Antibody Fv variants against a halobacterial DUF7508 protein

The target was a DUF7508 domain-containing protein from Halobacteria, or possibly one domain of it. The site combined its N-terminal segment with a helix near its C terminus that carries several charged side chains.

Target sequence: MPLQKPWRDLDRSAVASAPDRPGVYELGDGSGTVLAVDHGVLRDELKTALAYGDGDRVRWTEAHTLEQARELAADHRERLE

Starting antibody Fv: VH: QVQLVESGGGVVQPGRSLRLSCAASGFTFTYDDMHWVRQAPGKGLEWVAVILGSGRITYSVDSVKGRFTISRDNSKNTLFLQMNSLRAEDTAVYYCAKYSYGNEGVNGMDVWGQGTTVTVSS VL: QSVLTQPPSVSAAPGQKVTISCSGSSSNIGEYFVSWYQQLPGTAPKLLIYDDNKRSSGIPDRFSGSKSGTSTTLGITGLQTGDEADYYCGTDENFPTPMVFGGGTKLTVL

This is the structural model for those sequences.
Amino acid sequence: MPLQKPWRDLDRSAVASAPDRPGVYELGDGSGTVLAVDHGVLRDELKTALAYGDGDRVRWTEAHTLEQARELAADHRERLE
Amino acid sequence: QVQLVESGGGVVQPGRSLRLSCAASGFTFTYDDMHWVRQAPGKGLEWVAVILGSGRITYSVDSVKGRFTISRDNSKNTLFLQMNSLRAEDTAVYYCAKYSYGNEGVNGMDVWGQGTTVTVSS
Amino acid sequence: QSVLTQPPSVSAAPGQKVTISCSGSSSNIGEYFVSWYQQLPGTAPKLLIYDDNKRSSGIPDRFSGSKSGTSTTLGITGLQTGDEADYYCGTDENFPTPMVFGGGTKLTVL
Repeated sequence: MPLQKPWRDLDRSAVASAPDRPGVYELGDGSGTVLAVDHGVLRDELKTALAYGDGDRVRWTEAHTLEQARELAADHRERLE
Repeated sequence: QVQLVESGGGVVQPGRSLRLSCAASGFTFTYDDMHWVRQAPGKGLEWVAVILGSGRITYSVDSVKGRFTISRDNSKNTLFLQMNSLRAEDTAVYYCAKYSYGNEGVNGMDVWGQGTTVTVSS
Repeated sequence: QSVLTQPPSVSAAPGQKVTISCSGSSSNIGEYFVSWYQQLPGTAPKLLIYDDNKRSSGIPDRFSGSKSGTSTTLGITGLQTGDEADYYCGTDENFPTPMVFGGGTKLTVL
């Protein structure tokens, strides 16, 4: 399921804004097409995505636990086809 | 051609159980999140529960946790709401609604059933 | 008690314009997309607006949505008697509470 919130640019400002908390994130291209859905500690994941990932845009939401985030991301990823 | 049809409503005493069904047709059921939304007489809409496409993940409003269980049978394109320990405040019209994930996706509850009425009274 | 506040009722004459407000917070309307629903008397709700300002299929362009900060507005121009209905805003929050509705606004066309 696409996260129901606006995209923002994947840059150092987005990384700084990301919480040091578990969550689900999406990476998108310049047109807003979802390229990837994954989970993790959001700030760490966005740092990695900025450094090594493909994508121009990012959006995320917090989860209570890493396990919840993993389950939500897996469910979202199964629907991206 | 996309359609949702609820059934299973009725009049019951407090503490009893009912099972609602929602039959879906005209779309790929397994990709959409399915919701129950209720409306007490003369009142507004209240979201009740959601089950994600795979059927593995569910959420519900606090007032029904432990009493209501949402489920789906993707092989039969059917959504369910098992309602246990019913209370007078559960009296409402219950709607099923689909949340679309389309290529031309409408990000919202784009198809609703006609509703089924649950009355809990002594 | 809804976290999204709508006026209980609004009215206007046929052919006129009306707006229906919906107020929330930075944690709902300010963060997530808003949808609007029409419920004609005795019928199920119908999706009018999604993603703050996009019309659902078959909805005429006299219906519009807008958002400013933590508030959103449904606009209806060229009012018709058939527009008499209850109107609900909803925000599509992330789980565990994926949908919160406003209390509803009754539109009367006089």

All structures and binding effects here were computed, not measured, and however plausible, they remain predictions. Numbering runs sequentially along each chain, not by an antibody scheme. Antibody residues are marked heavy or light, and all others belong to the target. Each round was compared with the parent, the best design up to that point.

Round 1. Heavy I57K replaced a CDR-H2 isoleucine that lay against Glu71, Leu72 and Asp75 of the target helix. The variant scored far below the parent. It could not be placed reliably on the target, but the result suggested that this patch needs compact nonpolar packing despite its acidic residues.

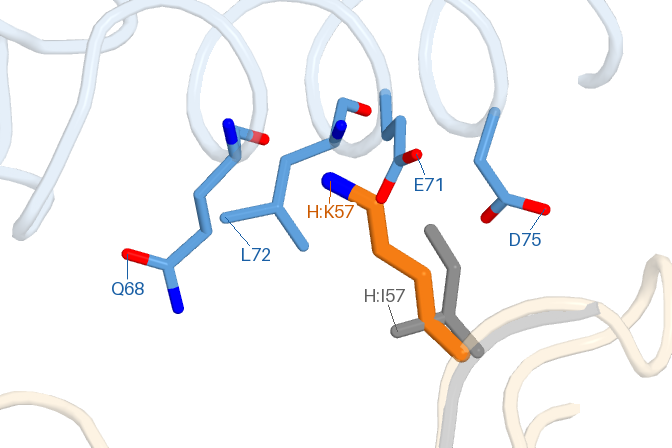
Heavy I57K overlaid on the parent's pose near Gln68, Glu71, Leu72 and Asp75, with the old side chain gray, the new one orange and target residues blue. In every panel, a dashed line is a polar contact in that particular model; the discussion ignores those that don't recur across predictions.

Round 2. Heavy D33E lengthened the CDR-H1 acid that formed a salt bridge with Arg79. Predicted affinity decreased sharply, and no dependable binding geometry emerged. Since the charge was unchanged, the position probably lacked room for the extra methylene.

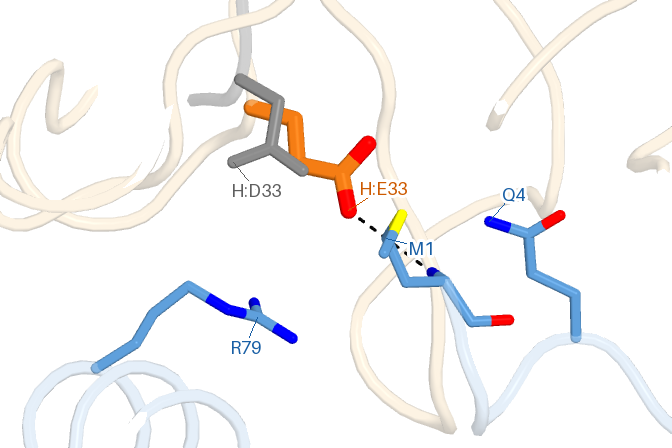
Heavy D33E with target Met1, Gln4 and Arg79.

Round 3. Heavy L52H/N107Y changed a CDR-H2 leucine resting on Asp75 and a CDR-H3 asparagine resting on Gln4. The pair was predicted to bind far more weakly. The modelled arrangement was uncertain, and although either ring may have crowded the interface, their effects could not be separated.

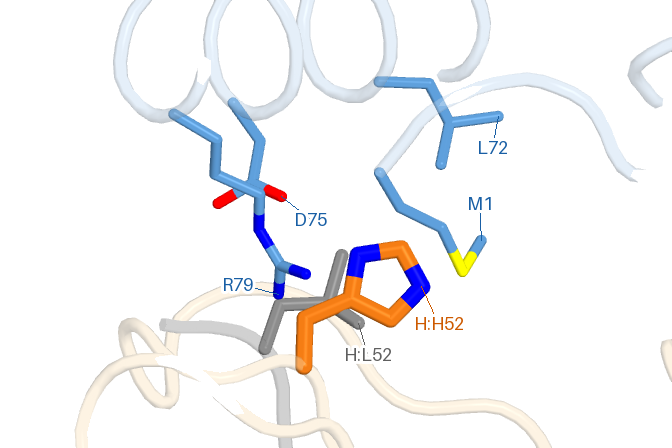
Heavy L52H with target Met1, Leu72, Asp75 and Arg79.

Round 4. Heavy Y31K replaced a CDR-H1 tyrosine whose backbone hydrogen-bonded to Arg79. This variant was predicted to bind more tightly and became the parent. The lysine only grazed Arg79 and Glu81. Among other shifts, heavy Tyr101 gained a hydrogen bond to Glu26 and light Tyr32 lost one to Thr61. A positive charge may have suited the acidic C terminus, though no new salt bridge appeared.

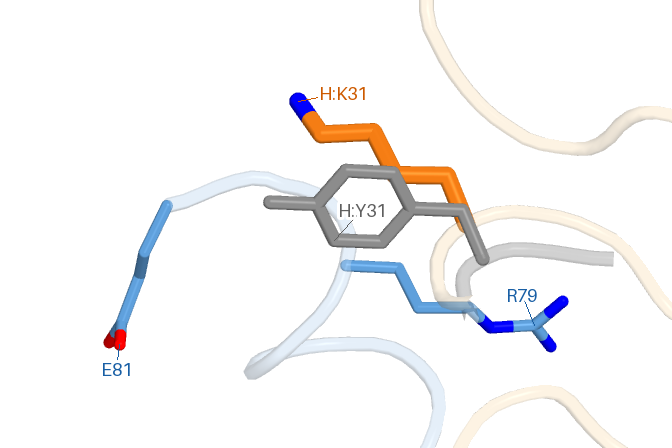
Heavy Y31K with target Arg79 and Glu81.

Round 5. In heavy N107S/light D92G, the asparagine had been only brushing Gln4, while the CDR-L3 aspartate had touched Met1 and hydrogen-bonded to its backbone. Predicted affinity increased, and both replacements were carried forward. The serine hydrogen-bonded to Gln4, whereas the glycine made no lasting contact. A short hydroxyl side chain plausibly met the glutamine amide better, but neither replacement was tested alone.

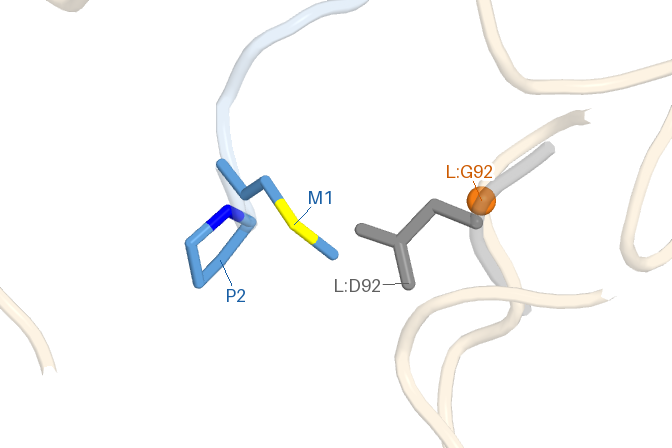
Light D92G with target Met1 and Pro2.

Round 6. Heavy S54Y replaced a CDR-H2 serine that hydrogen-bonded to Asp75 through both backbone and side chain. The variant was predicted to bind worse. The tyrosine lay against Glu78 and Arg79 instead, which apparently did not make up for the serine's close grip on the carboxylate.

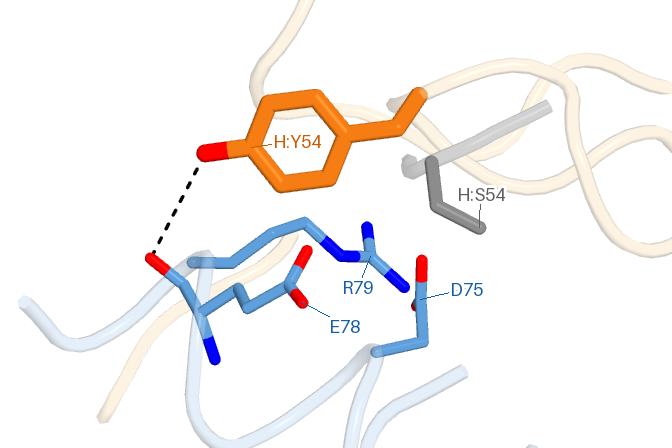
Heavy S54Y with target Asp75, Glu78 and Arg79.

Round 7. Heavy D33L/light D52P removed two aspartates. The heavy one had paired with Arg79 and bonded to the Met1 backbone, though close to the like-charged Asp75; the light one had no regular target contact. Together the replacements were predicted to destabilize the complex greatly. The leucine touched only Pro2, and the proline stayed out of contact. Losing the salt bridge was a likely cause, although proline may also have distorted CDR-L2.

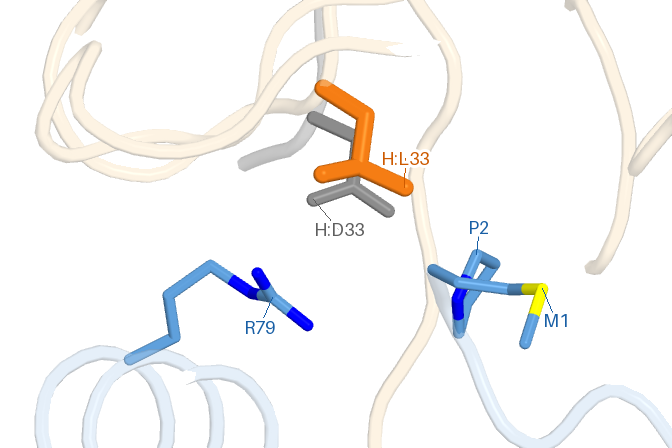
Heavy D33L with target Met1, Pro2 and Arg79.

Round 8. Heavy L52E put an acid in place of the leucine lying on Asp75. It scored far below the parent. The glutamate formed a salt bridge with Arg79 but sat close to Asp75, which lost its packing with heavy Ser54 and heavy Ile57. Repulsion between the carboxylates probably outweighed the new pairing.

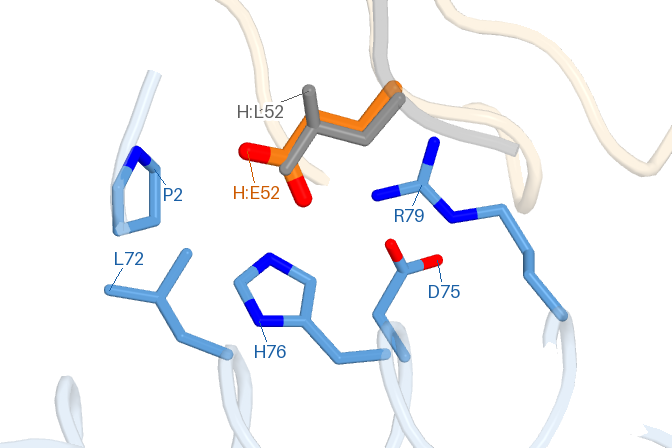
Heavy L52E with target Pro2, Leu72, Asp75, His76 and Arg79.

Round 9. Light P96D replaced a CDR-L3 proline that had no persistent contact with the target. The replacement was predicted to stabilize the complex and was kept. The aspartate lay against His64 and hydrogen-bonded to it, while light Phe95 gained contact with Glu62 and Ala63, and heavy Tyr59 with Pro2. An acceptor for the histidine likely helped anchor CDR-L3 along this stretch.

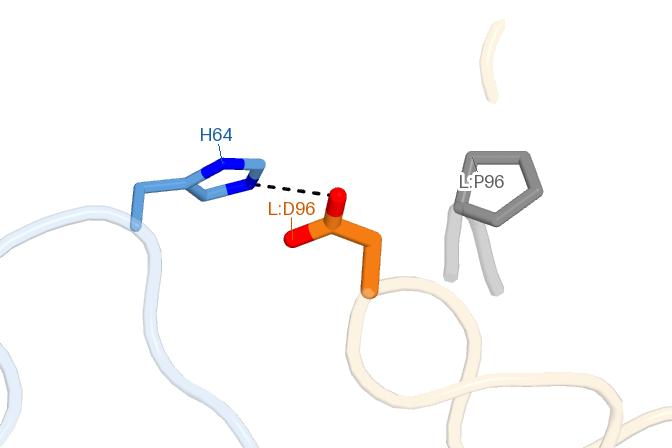
Light P96D with target His64, the previous binder overlaid on the new pose.

Round 10. Light D96G removed the side chain that bonded to His64. The variant was predicted to bind much more weakly. Glycine made no sustained contact, and light Met99 lost its hold on Met1. The missing hydrogen bond, perhaps with a looser loop, could account for this.

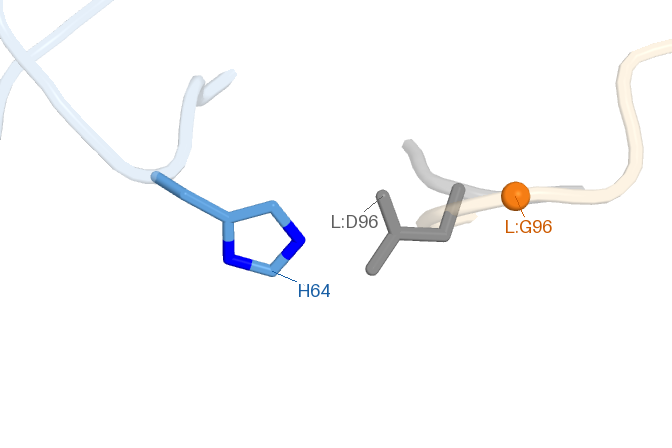
Light D96G with target His64.

Round 11. Light F33S replaced a CDR-L1 phenylalanine that covered Gln4, Lys5 and Pro6 and shared a backbone-to-backbone hydrogen bond with Gln4. Predicted affinity was essentially unchanged, and the parent was retained. The backbone bond survived, but the ring's packing and the bond from heavy Ser107 to Gln4 disappeared, suggesting that neither was essential here.

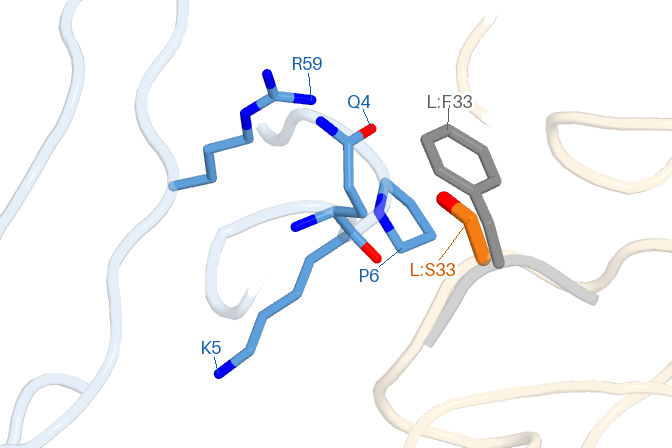
Light F33S with target Gln4, Lys5, Pro6 and Arg59.

Round 12. Heavy K31G/Y99M changed a lysine that by then hydrogen-bonded with Arg79 and a CDR-H3 tyrosine lying on Met1 and Gln4. The pair scored below the parent. Glycine scarcely reached Arg79, and methionine only skimmed Gln4. Either thinned contact could have been responsible.

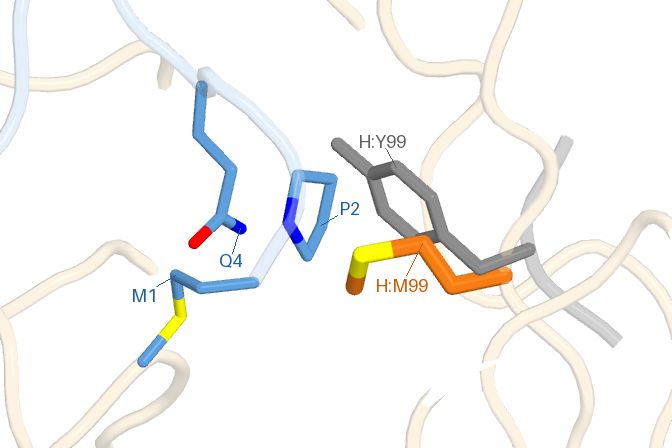
Heavy Y99M with target Met1, Pro2 and Gln4.

Round 13. Heavy T30D altered a CDR-H1 threonine in marginal contact with Arg79. It scored about level with the parent and was not adopted. The aspartate was equally peripheral, presumably too distant to pair with the arginine.

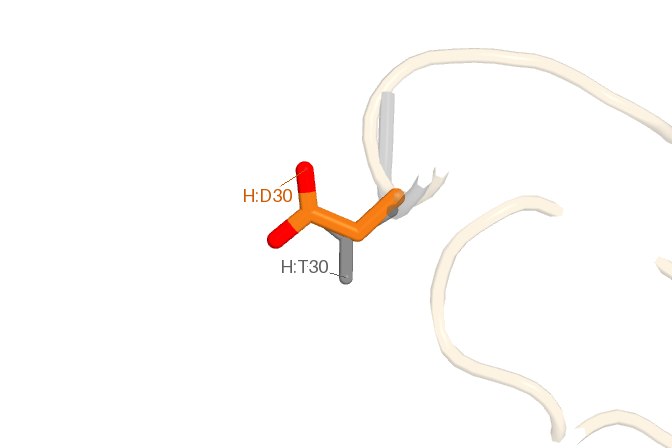
Heavy T30D, with no target residue near enough to be drawn.

Round 14. Heavy V50N/light D96L replaced a CDR-H2 valine that grazed Met1 and the aspartate bonded to His64. Predicted affinity decreased steeply. The asparagine still only grazed Met1, and the leucine touched His64 without a hydrogen bond. That loss fitted round 10, though making the valine position polar may also have been costly.

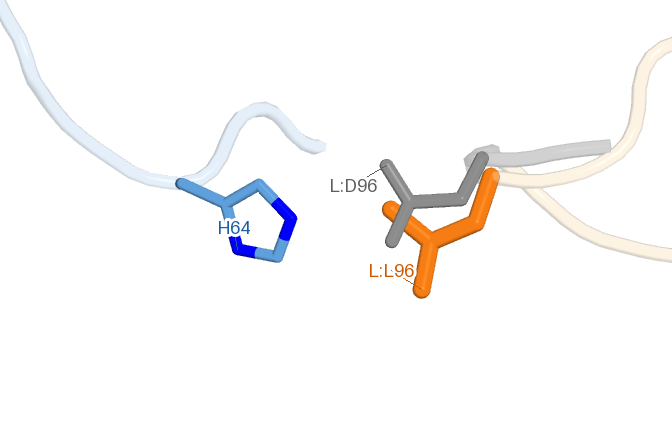
Light D96L with target His64.

Round 15. Heavy I57P replaced the isoleucine spanning Glu71, Leu72 and Asp75. The variant was predicted to bind far worse. Proline reached only Leu72, and the salt bridge from heavy Arg56 to Glu78 was among the contacts lost. Its shorter reach and constrained backbone probably spoiled the fit of CDR-H2 to the helix.

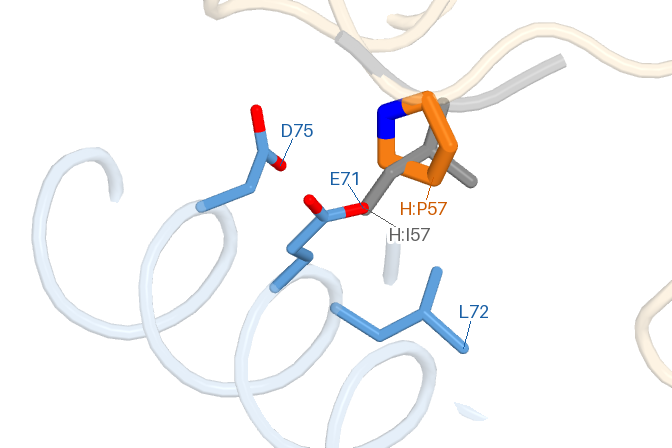
Heavy I57P with target Glu71, Leu72 and Asp75.

Round 16. Heavy Y101F/light Y32K changed two tyrosines. The heavy one had hydrogen-bonded to Glu26 while nestling against His76, Arg79 and Leu80, and the light one had rested on Lys5. The combination was predicted to destabilize the complex severely. Phenylalanine kept the helix contacts and reached Met1 and Pro2 but lost Glu26, while the lysine hardly met Gln4 or Lys5. The missing hydroxyl, repulsion from Lys5, or both may have been to blame.

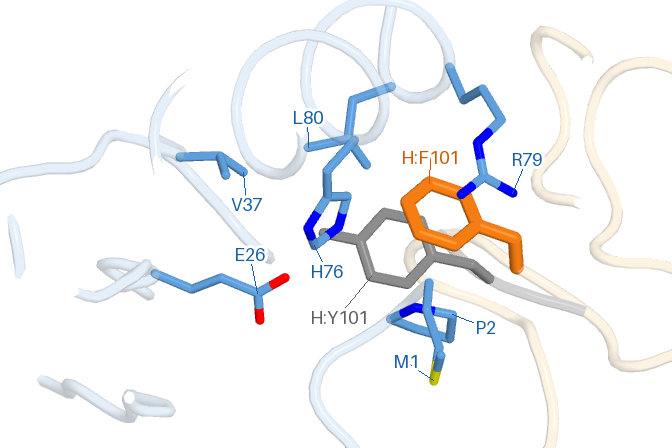
Heavy Y101F with target residues including Glu26, His76, Arg79 and Leu80.

Round 17. Heavy Y59N replaced a CDR-H2 tyrosine that leaned on Pro2. The variant was predicted to bind more weakly. Asparagine made no consistent contact, and light Met99 came away from Met1. The large ring was probably needed to reach the target's N terminus.

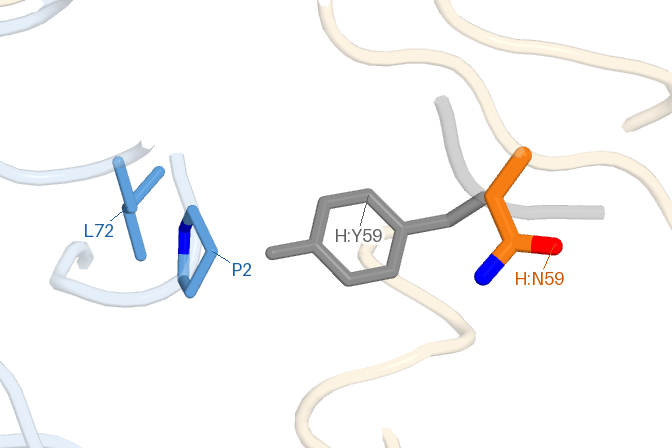
Heavy Y59N with target Pro2 and Leu72.

Round 18. Light Y32L replaced the CDR-L1 tyrosine resting on Lys5. Predicted affinity decreased. Leucine still touched Lys5, so the local contacts did not explain the result. Shifts elsewhere may have mattered, including the loss of contact between heavy Tyr59 and Pro2.

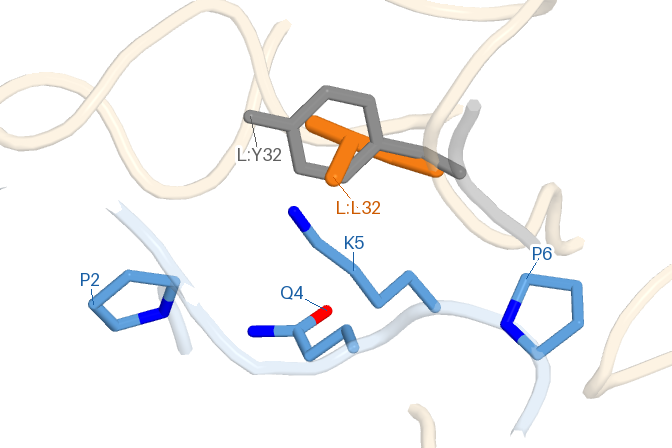
Light Y32L with target Pro2, Gln4, Lys5 and Pro6.

The best design overall came from round 9. It carried heavy Y31K/N107S and light D92G/P96D, scored far above the starting Fv, and had a confidently modelled interface.

Final sequence: VH: QVQLVESGGGVVQPGRSLRLSCAASGFTFTKDDMHWVRQAPGKGLEWVAVILGSGRITYSVDSVKGRFTISRDNSKNTLFLQMNSLRAEDTAVYYCAKYSYGNEGVSGMDVWGQGTTVTVSS VL: QSVLTQPPSVSAAPGQKVTISCSGSSSNIGEYFVSWYQQLPGTAPKLLIYDDNKRSSGIPDRFSGSKSGTSTTLGITGLQTGDEADYYCGTGENFDTPMVFGGGTKLTVL

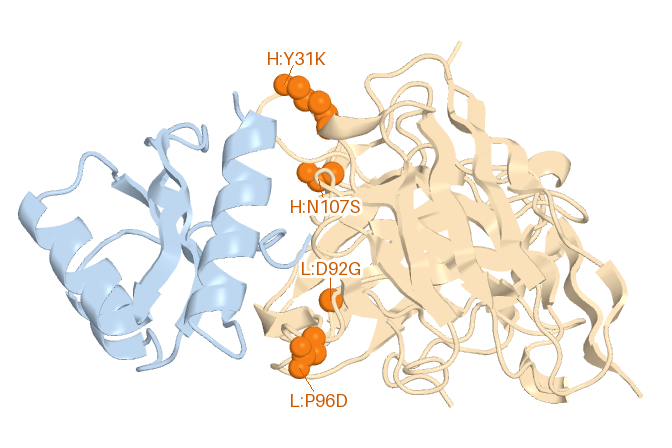
The whole final complex, with the target pale blue, the binder pale orange and side chains that differ from the start as orange spheres.

Along the target helix, the predictions favored aliphatic side chains at heavy 52 and 57, a small hydrogen-bond donor at heavy 54 for Asp75, and specifically aspartate at heavy 33 for Arg79. Heavy Arg56 paired with Glu78, though it was never varied, and lysine was preferred to tyrosine at heavy 31. Elsewhere they favored aspartate at light 96 for His64, and tyrosines at heavy 59 and light 32 against the N-terminal segment. Support for tyrosines at heavy 99 and 101, serine at heavy 107 and glycine at light 92 came only from paired replacements. Heavy 30 and light 33 each tolerated the one replacement tried.

The predictions argued against an added acid or a bulky ring beside Asp75, lysine or proline at heavy 57, lengthening the acid at heavy 33, and giving up the hydrogen bond to His64.